Student: The target is a DUF4031 domain-containing protein from Bacteria.
Target sequence: MTVYVDDAVHPWRGERWAHLLADTLDELHAFAARLGIPRRAFQNRTSGAHYDVTAALRERAIALGAMPISRHRDRALVRAVIDNARRQGRGLAP
Starting binder, a nanobody, with both chains numbered sequentially: QVQLVESGGGLVQVGGSLRLSCVVSGSDISGAVLGWYRQAPGKRREMVADINSSDYTNYAGSVKGRFTISRDNAKKTSYLQMNNVKPEDTGVYYCRLRSSGLYWGQGTQVTVSS

Predicted complex (target, then binder):
Amino acid sequence: MTVYVDDAVHPWRGERWAHLLADTLDELHAFAARLGIPRRAFQNRTSGAHYDVTAALRERAIALGAMPISRHRDRALVRAVIDNARRQGRGLAP
Amino acid sequence: QVQLVESGGGLVQVGGSLRLSCVVSGSDISGAVLGWYRQAPGKRREMVADINSSDYTNYAGSVKGRFTISRDNAKKTSYLQMNNVKPEDTGVYYCRLRSSGLYWGQGTQVTVSS
Repeated sequence: MTVYVDDAVHPWRGERWAHLLADTLDELHAFAARLGIPRRAFQNRTSGAHYDVTAALRERAIALGAMPISRHRDRALVRAVIDNARRQGRGLAP
Repeated sequence: QVQLVESGGGLVQVGGSLRLSCVVSGSDISGAVLGWYRQAPGKRREMVADINSSDYTNYAGSVKGRFTISRDNAKKTSYLQMNNVKPEDTGVYYCRLRSSGLYWGQGTQVTVSS
């Protein structure tokens, strides 16, 4: 499992939201399916391939094996994960 | 150039133990996520264990309680301690480094015999 969740810091509609990211699209989609997230929720804009998850769903993701990452502790790593997500959203190698 | 070299693979009896090592050259590992993956013949490569820069660990359900991932940043090394091994643990074990890039080792064979 090469799946990551960042911090749940984005308030929206009374929830806090984080991003579910992965090193490959196959892993991302398979993991989201295990969380019960429908494929239509997939975000594939120029900002990178990801799913949005609530703080509650983030905790379930971690329990299922997603690796937590933090911009406060691991800024360079978080940037690399996001840059890779952008490459994969455009169909490029990881 | 970043290189990952696994060692410690080989033949091990069911119920036995084996320790795999992965030495990283050409990069610092202190801010990285390190992992161990395995591939059995005819199967896809699957995650076995991951460890982040704060020593948070994840394990595949099939190895929880039996395997332990660890890291030594000063030695640029990741370890996988394999205890109470089962025949289904047979496969090629790859270490992985996620840092500014994603890097894989060449793999080391582990064969569990009865």
Every structure and every binding effect here is computed, so each one should be read as a prediction and not as a measurement.

Student: The first reference is the starting nanobody itself. Should I prioritize S53Y in CDR2 together with R98H in CDR3 when choosing which binders to make?

Tutor: No, deprioritize the pair; predicted binding falls far below the reference. In the reference, the binder's Ser53 hydrogen-bonds to target Asp74, while its Arg98 packs on target Tyr4 and Leu77 and forms a salt bridge with target Asp23. With both edits in, the model can't place either new side chain reliably. His is smaller than Arg and mostly uncharged, so the Asp23 bridge is probably weakened, but the round can't divide the blame. The reference stays.

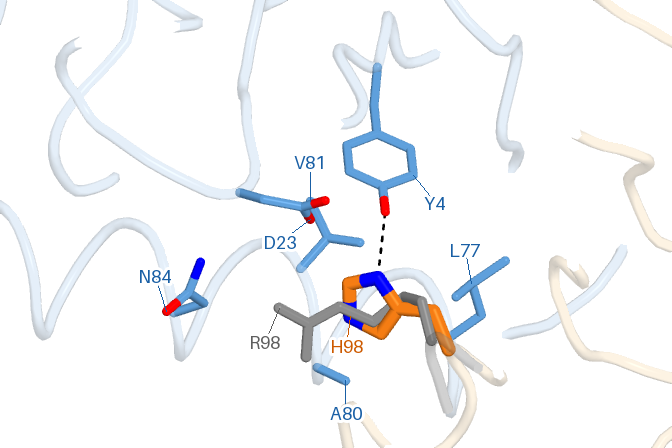
Close-up of R98H, with the old side chain gray, the new one orange and target residues, including Tyr4, Asp23 and Leu77, in blue. Each close-up shows one of several predicted models, with close polar atoms joined by dashes; only those that persist from model to model count as bonds in the text.

Student: Next come Y56I and N58V, both in CDR2. Is this pair harmful or helpful?

Tutor: Neither, apparently; predicted binding is about the same. The binder's Tyr56 packs on target Ile62 and Pro68, and Ile56 keeps only Pro68. Asn58 hydrogen-bonds to the backbone of target Gly65 and Ala66 and packs on Gly65. Val58 gives up those hydrogen bonds but packs on Gly65 and Met67. A plausible reading is that the new nonpolar contact makes up for the lost polar ones. The reference is unchanged.

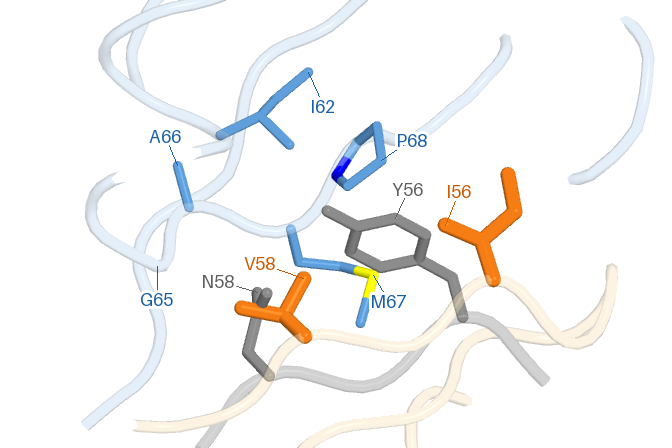
Close-up of Y56I and N58V beside target residues Ile62, Gly65, Ala66, Met67 and Pro68.

Student: Would swapping the reference for a variant with Y56H in CDR2 and R98W in CDR3 improve the predicted hit?

Tutor: No, it's a lateral change by prediction. His56 holds no lasting contact with the target, so the Ile62 and Pro68 packing goes. Trp98 loses the salt bridge to target Asp23, but packs on Tyr4, Met67 and Leu77 and hydrogen-bonds to Tyr4. The whole binder also shifts: its Val33 and Asn52 leave target Met67, and Asn52 drops its hydrogen bond to the backbone of Pro68. Gains and losses may simply offset. The starting design remains the reference.

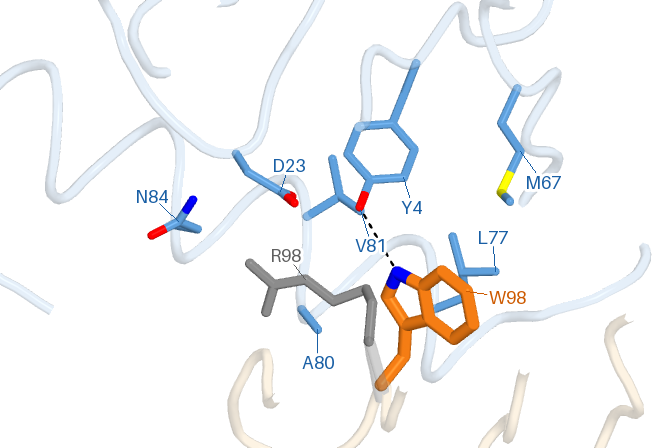
Close-up of R98W near target residues Tyr4, Asp23, Met67 and Leu77.

Student: Now a single edit, R96H in CDR3. Does it leave the binder binding the target better or worse than the reference?

Tutor: Worse, and by a wide margin in the prediction. The reference's Arg96 packs on target Thr2 and forms a salt bridge with target Asp23. His96 has no placement the model trusts. Arg carries a full positive charge and His usually doesn't, so a weaker pairing with Asp23 is the likely cause. Since this edit was made alone, the loss belongs to it. R96H is not kept.

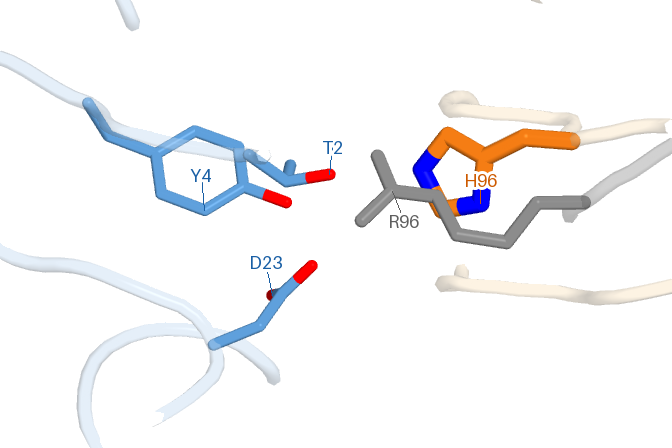
Close-up of R96H with target residues Thr2, Tyr4 and Asp23.

Student: Should I prioritize Y56F in CDR2?

Tutor: Yes, prioritize it; predicted binding rises. The contacts look the same before and after: Tyr56 packs on target Ile62 and Pro68, and so does Phe56. The only chemical difference is the hydroxyl group, which had no listed hydrogen bond to the target. Losing a polar group from a nonpolar contact may be what helps. Y56F is carried forward, and the design containing it becomes the reference.

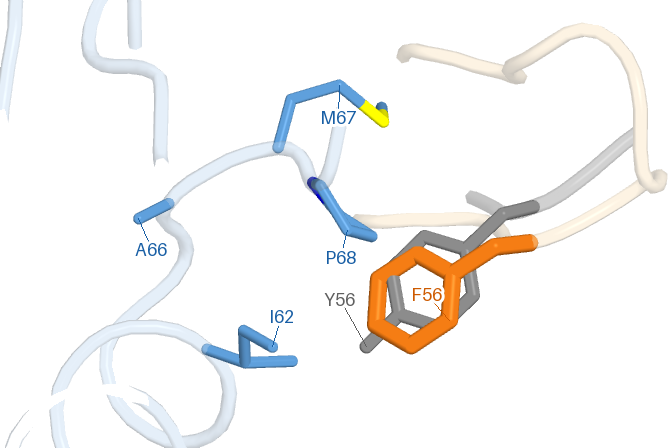
Close-up of Y56F against target residues Ile62, Ala66, Met67 and Pro68.

Student: On that new reference, are N52E in CDR2 and R98H in CDR3 harmful or helpful?

Tutor: Harmful, apparently, with a large predicted drop. The binder's Asn52 packs on target Met67 and hydrogen-bonds to the backbone of Pro68, while Arg98 still has its Tyr4, Leu77 and Asp23 contacts. Neither replacement settles into a dependable position. R98H has now been in two poor pairs, which makes it suspect, though it hasn't been tested alone. Glu52 also puts a negative charge where a neutral side chain was working. The reference holds.

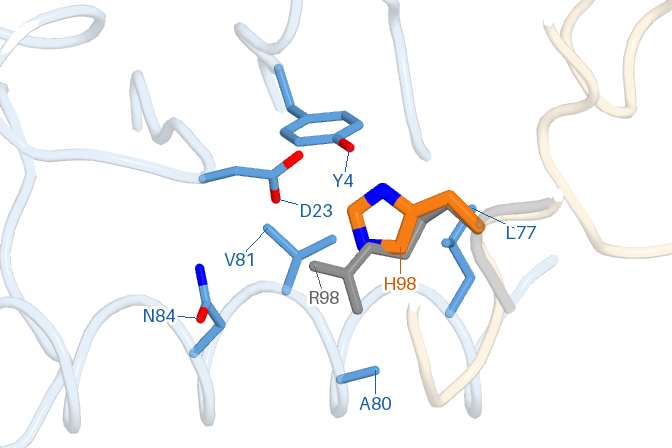
Close-up of R98H, the variant laid onto the earlier design's pose, with target residues Tyr4, Asp23 and Leu77.

Student: Would S53D and N58D, both in CDR2, improve the predicted hit?

Tutor: No, a setback, and a large one by prediction. Ser53 hydrogen-bonds to target Asp74, and Asn58 hydrogen-bonds to the backbone of Gly65 and packs on that residue. The model finds no reliable position for either Asp. An acidic residue at 53 would probably face target Asp74 with like charge, although the separate effect of each edit is unknown. Neither is kept.

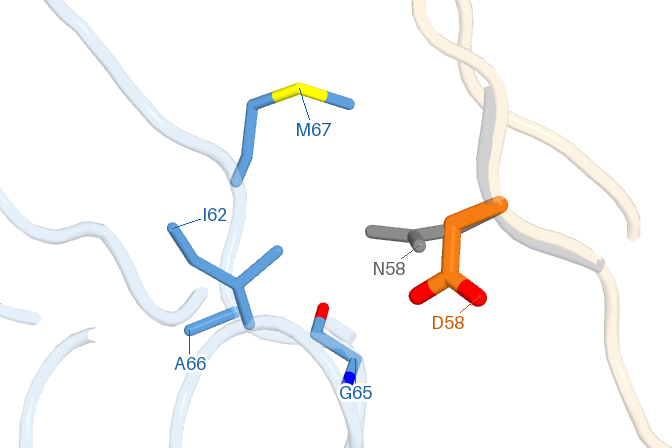
Close-up of N58D, the variant laid onto the earlier design's pose, with target residues Ile62, Gly65, Ala66 and Met67.

Student: Tell me whether F56S in CDR2 with S99H in CDR3 leaves the binder better or worse than the reference.

Tutor: Worse, by a large predicted margin. Phe56 packs on target Ile62 and Pro68, while Ser99 only grazes Ala76, Leu77 and Ala80. Both new side chains are left without a trustworthy placement. Ser is small and polar, so it would be expected to fill the Ile62 and Pro68 contact poorly, but S99H may share the blame. Phe56 and Ser99 stay.

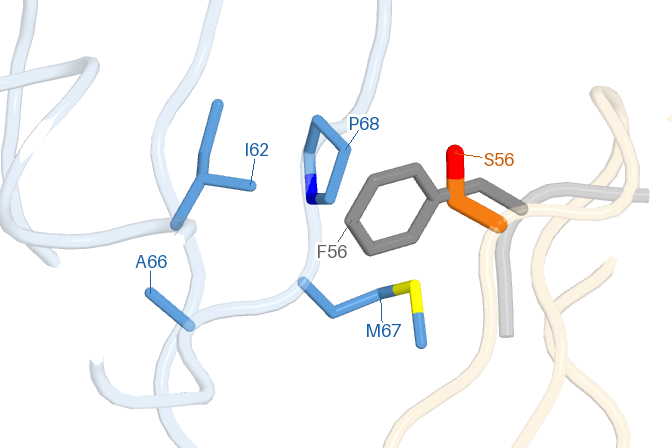
Close-up of F56S with target residues Ile62, Ala66, Met67 and Pro68.

Student: Should I prioritize D50W in CDR2 with S99V in CDR3?

Tutor: No, deprioritize it; predicted binding falls steeply. Asp50 packs on target Met67, and Ser99 sits at the edge of the Ala76, Leu77 and Ala80 patch. The model is unsure where either replacement goes. Trp is much larger than Asp, so crowding is a reasonable guess, but the pair can't be separated. The reference is still the Y56F design.

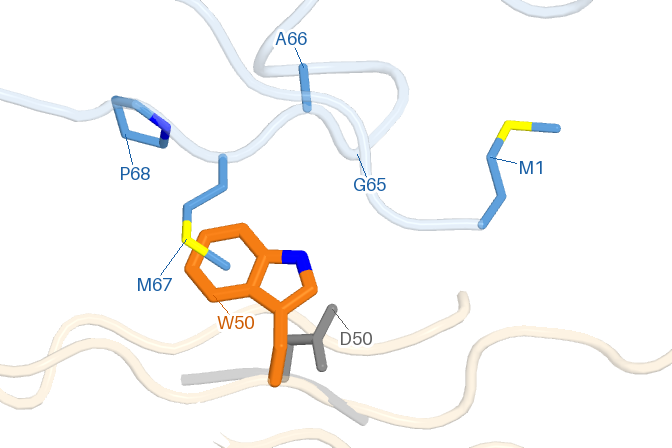
Close-up of D50W with target residues Met1, Gly65, Ala66, Met67 and Pro68.

Student: Is F56L, made alone in CDR2, harmful or helpful?

Tutor: Harmful, apparently; the predicted loss is large. Phe56 packs on target Ile62 and Pro68, and Leu56 can't be placed with confidence. Leu is nonpolar too, so the aromatic ring itself may matter. That isn't a rule against every aliphatic side chain, because Y56I, paired with N58V, came out level with the starting design. Phe56 stays.

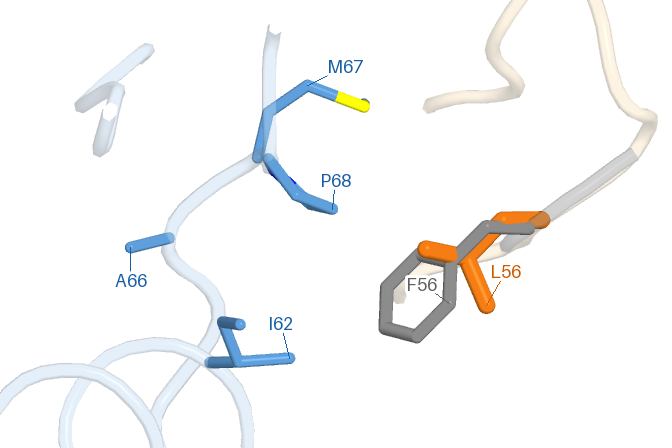
Close-up of F56L with target residues Ile62, Ala66, Met67 and Pro68.

Student: Would S53Y and F56L together, both in CDR2, improve the predicted hit?

Tutor: No, a setback, again a large one in the prediction. Ser53's hydrogen bond to target Asp74 and Phe56's packing on Ile62 and Pro68 both give way to side chains with no settled position. F56L alone already gave a large predicted loss, so it could account for this result by itself. What S53Y adds can't be read here. The reference doesn't move.

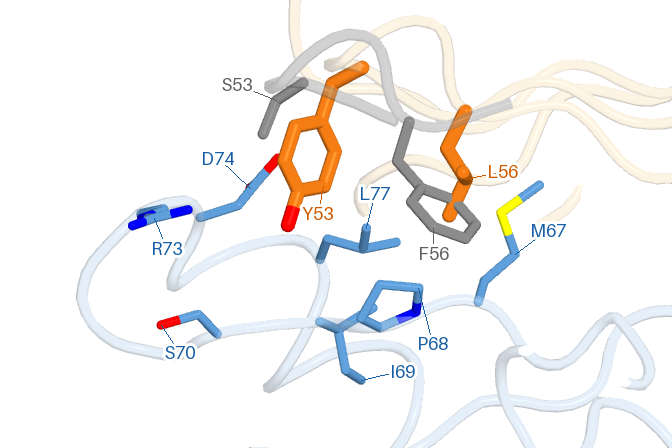
Close-up of S53Y and F56L with target residues including Met67, Pro68, Arg73 and Asp74.

Student: Does S54H in CDR2 leave the binder binding better or worse than the reference?

Tutor: Neither; predicted binding looks about equal. Ser54 hydrogen-bonds to target Arg73. His54 packs on Arg73 and hydrogen-bonds to Asp74 instead, and the binder's Val33 gains packing on target Leu77. One polar contact has been exchanged for another, which may be why little changes. Ser54 is retained.

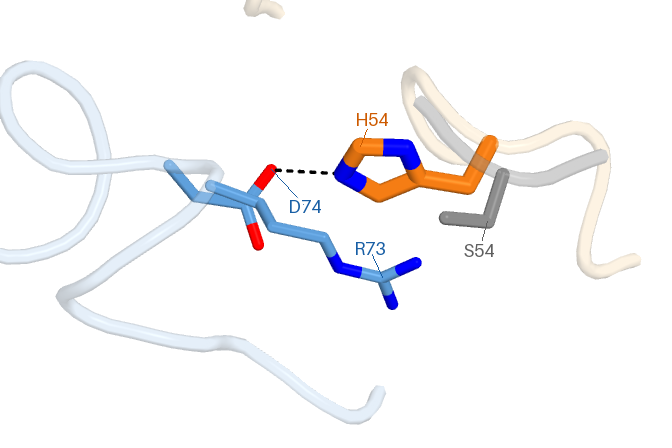
Close-up of S54H with target residues Arg73 and Asp74.

Student: Should I prioritize G31K in CDR1 with N52W in CDR2?

Tutor: No, deprioritize it; predicted binding falls a long way. Gly31 makes only slight contact with target Asp74 and Leu77, while Asn52 packs on Met67 and hydrogen-bonds to the backbone of Pro68. The model gives no firm position for Lys31 or Trp52. Both are much bulkier than what they replace, so poor fit is a fair inference, with the blame undivided. Neither is carried forward.

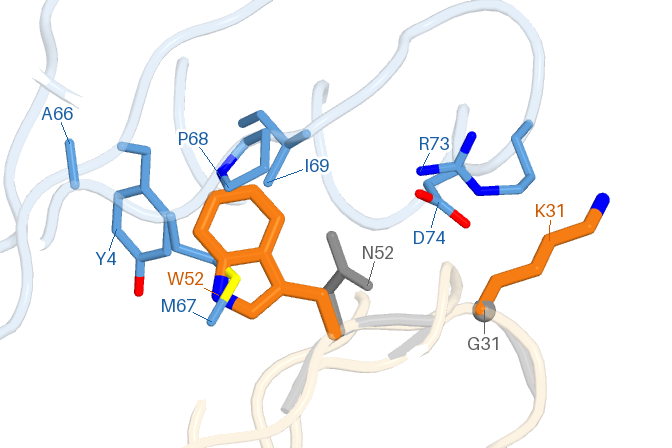
Close-up of G31K and N52W, the variant laid onto the earlier design's pose, with target residues including Met67, Pro68 and Asp74.

Student: Are N58V in CDR2 and R98L in CDR3 harmful or helpful?

Tutor: Helpful, apparently, with a large predicted gain. Val58 loses Asn58's hydrogen bond to the backbone of target Gly65 but packs on both Gly65 and Met67. Leu98 gives up Arg98's salt bridge to Asp23 and keeps the packing on Tyr4 and Leu77. Nearby, the binder's Val33 moves from Met67 to Leu77, and Asp50 trades Met67 for a hydrogen bond to Thr2. Nonpolar side chains probably suit these surfaces, but the two edits share the credit. Both join Y56F in the new reference.

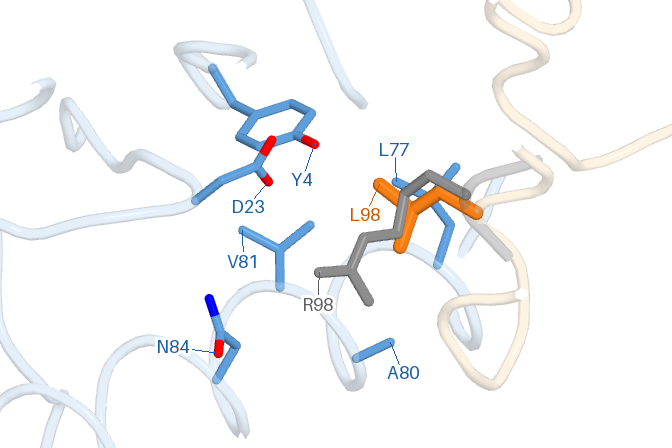
Close-up of R98L with target residues Tyr4, Asp23, Leu77, Ala80, Val81 and Asn84.

Student: Would F56L in CDR2 with S99Y in CDR3 improve the predicted hit on this reference?

Tutor: No, a setback, and the predicted drop is large. Phe56's packing on target Ile62 and Pro68 is replaced by a Leu the model can't position, and Tyr99 is equally uncertain where Ser99 had brushed Ala76, Leu77 and Ala80. F56L did badly alone on the earlier reference, so it may be enough to explain this. The role of S99Y stays open. The reference is kept.

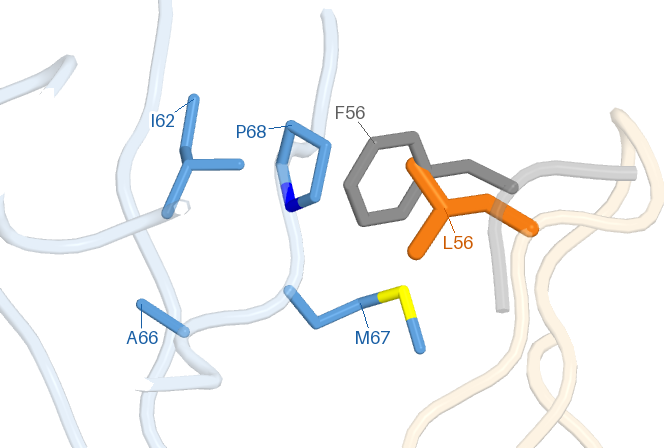
Close-up of F56L with target residues Ile62, Ala66, Met67 and Pro68.

Student: Tell me whether D50A in CDR2 and L98S in CDR3 leave the binder better or worse than the reference.

Tutor: Worse, and far worse by prediction. Asp50's hydrogen bond to target Thr2 disappears, and Ala50 only skims Met67. Ser98 hydrogen-bonds to Tyr4 but loses Leu98's packing on Tyr4 and Leu77. Val33 regains Met67, which evidently doesn't compensate. Ser offers little nonpolar surface to Leu77, a likely part of the loss, though D50A may contribute as well. Asp50 and Leu98 remain.

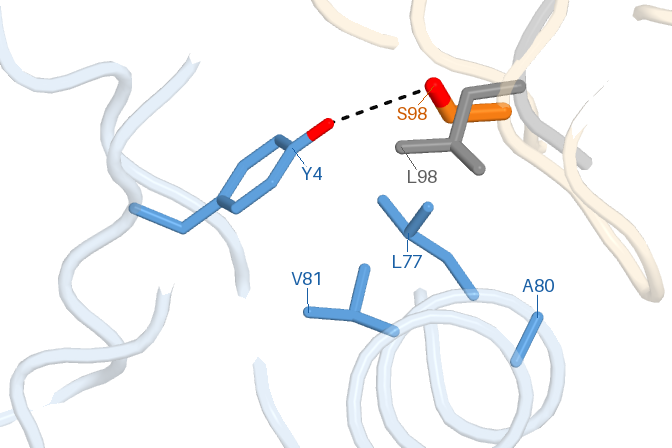
Close-up of L98S with target residues Tyr4, Leu77, Ala80 and Val81.

Student: Should I prioritize V33L in CDR1 with S54I in CDR2?

Tutor: Yes, prioritize it; predicted binding rises. Val33 packs on target Leu77 alone, whereas Leu33 reaches Tyr4, Met67 and Leu77. Ser54 both hydrogen-bonds to and packs on Arg73, and Ile54 keeps just the packing. The larger nonpolar side chain at 33 probably helps, but S54I came with it and neither was tried alone. Both edits enter the reference.

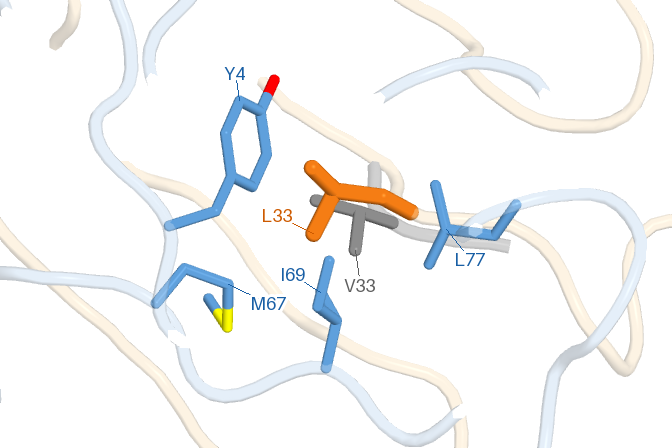
Close-up of V33L with target residues Tyr4, Met67, Ile69 and Leu77.

Student: Are G31H in CDR1 and S53N in CDR2 harmful or helpful?

Tutor: Harmful, apparently, with a large predicted loss. Ser53 hydrogen-bonds to target Arg73 and Asp74, and Asn53 keeps only Asp74. His31 makes marginal contact with Arg73, Asp74 and Leu77, much as Gly31 did with the last two. Leu33 also loses its packing on Tyr4. These changes look modest beside the size of the drop, so the contacts don't fully explain it. Neither edit is kept.

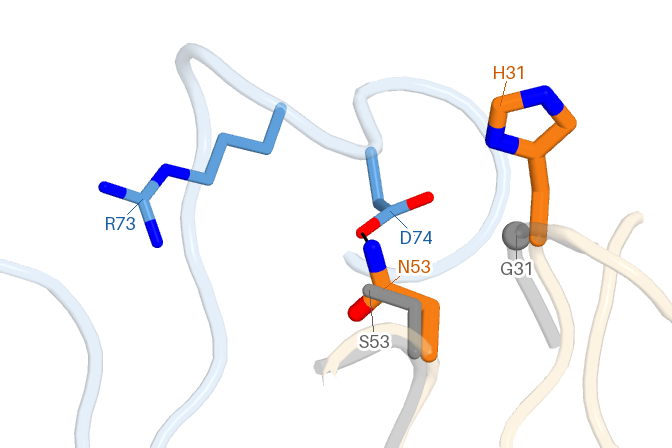
Close-up of G31H and S53N with target residues Arg73 and Asp74.

Student: Which design finishes as the overall best?

Tutor: The reference from the V33L and S54I round. It carries V33L, S54I, Y56F, N58V and R98L, and is predicted to bind far better than the starting nanobody.
Final sequence: QVQLVESGGGLVQVGGSLRLSCVVSGSDISGALLGWYRQAPGKRREMVADINSIDFTVYAGSVKGRFTISRDNAKKTSYLQMNNVKPEDTGVYYCRLLSSGLYWGQGTQVTVSS

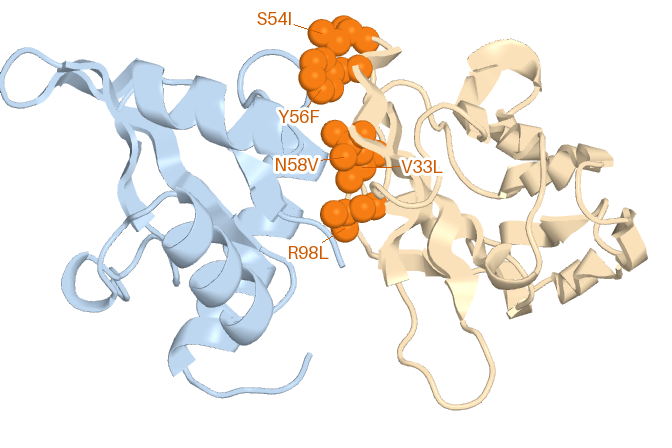
The whole final complex, target pale blue and binder pale orange, with the side chains that differ from the start as orange spheres.

Student: So what does this target want from a binder?

Tutor: The predictions favor a mostly nonpolar face with a few well-placed polar contacts. At binder position 56, they favor Phe, packed on target Ile62 and Pro68; Leu is the clearest thing to avoid there. At 98, Leu looks suited to Tyr4 and Leu77, while His and Ser appeared only in pairs that fell badly. Val58, against Gly65 and Met67, and Leu33, against Tyr4, Met67 and Leu77, also belong to the favored design, though each arrived with a partner edit.

The polar side matters too. Arg96 should stay, since its positive charge pairs with target Asp23 and His alone in its place was predicted to be far worse. Asp50, Asn52 and Ser53 are best left alone: they hydrogen-bond to Thr2, the backbone of Pro68, and Arg73 with Asp74, respectively. Every replacement tried at those three came in a losing pair, so that advice is cautious. The same doubt covers changes to Gly31 and Ser99. Position 54 seems more tolerant, with His level and Ile part of a winning pair.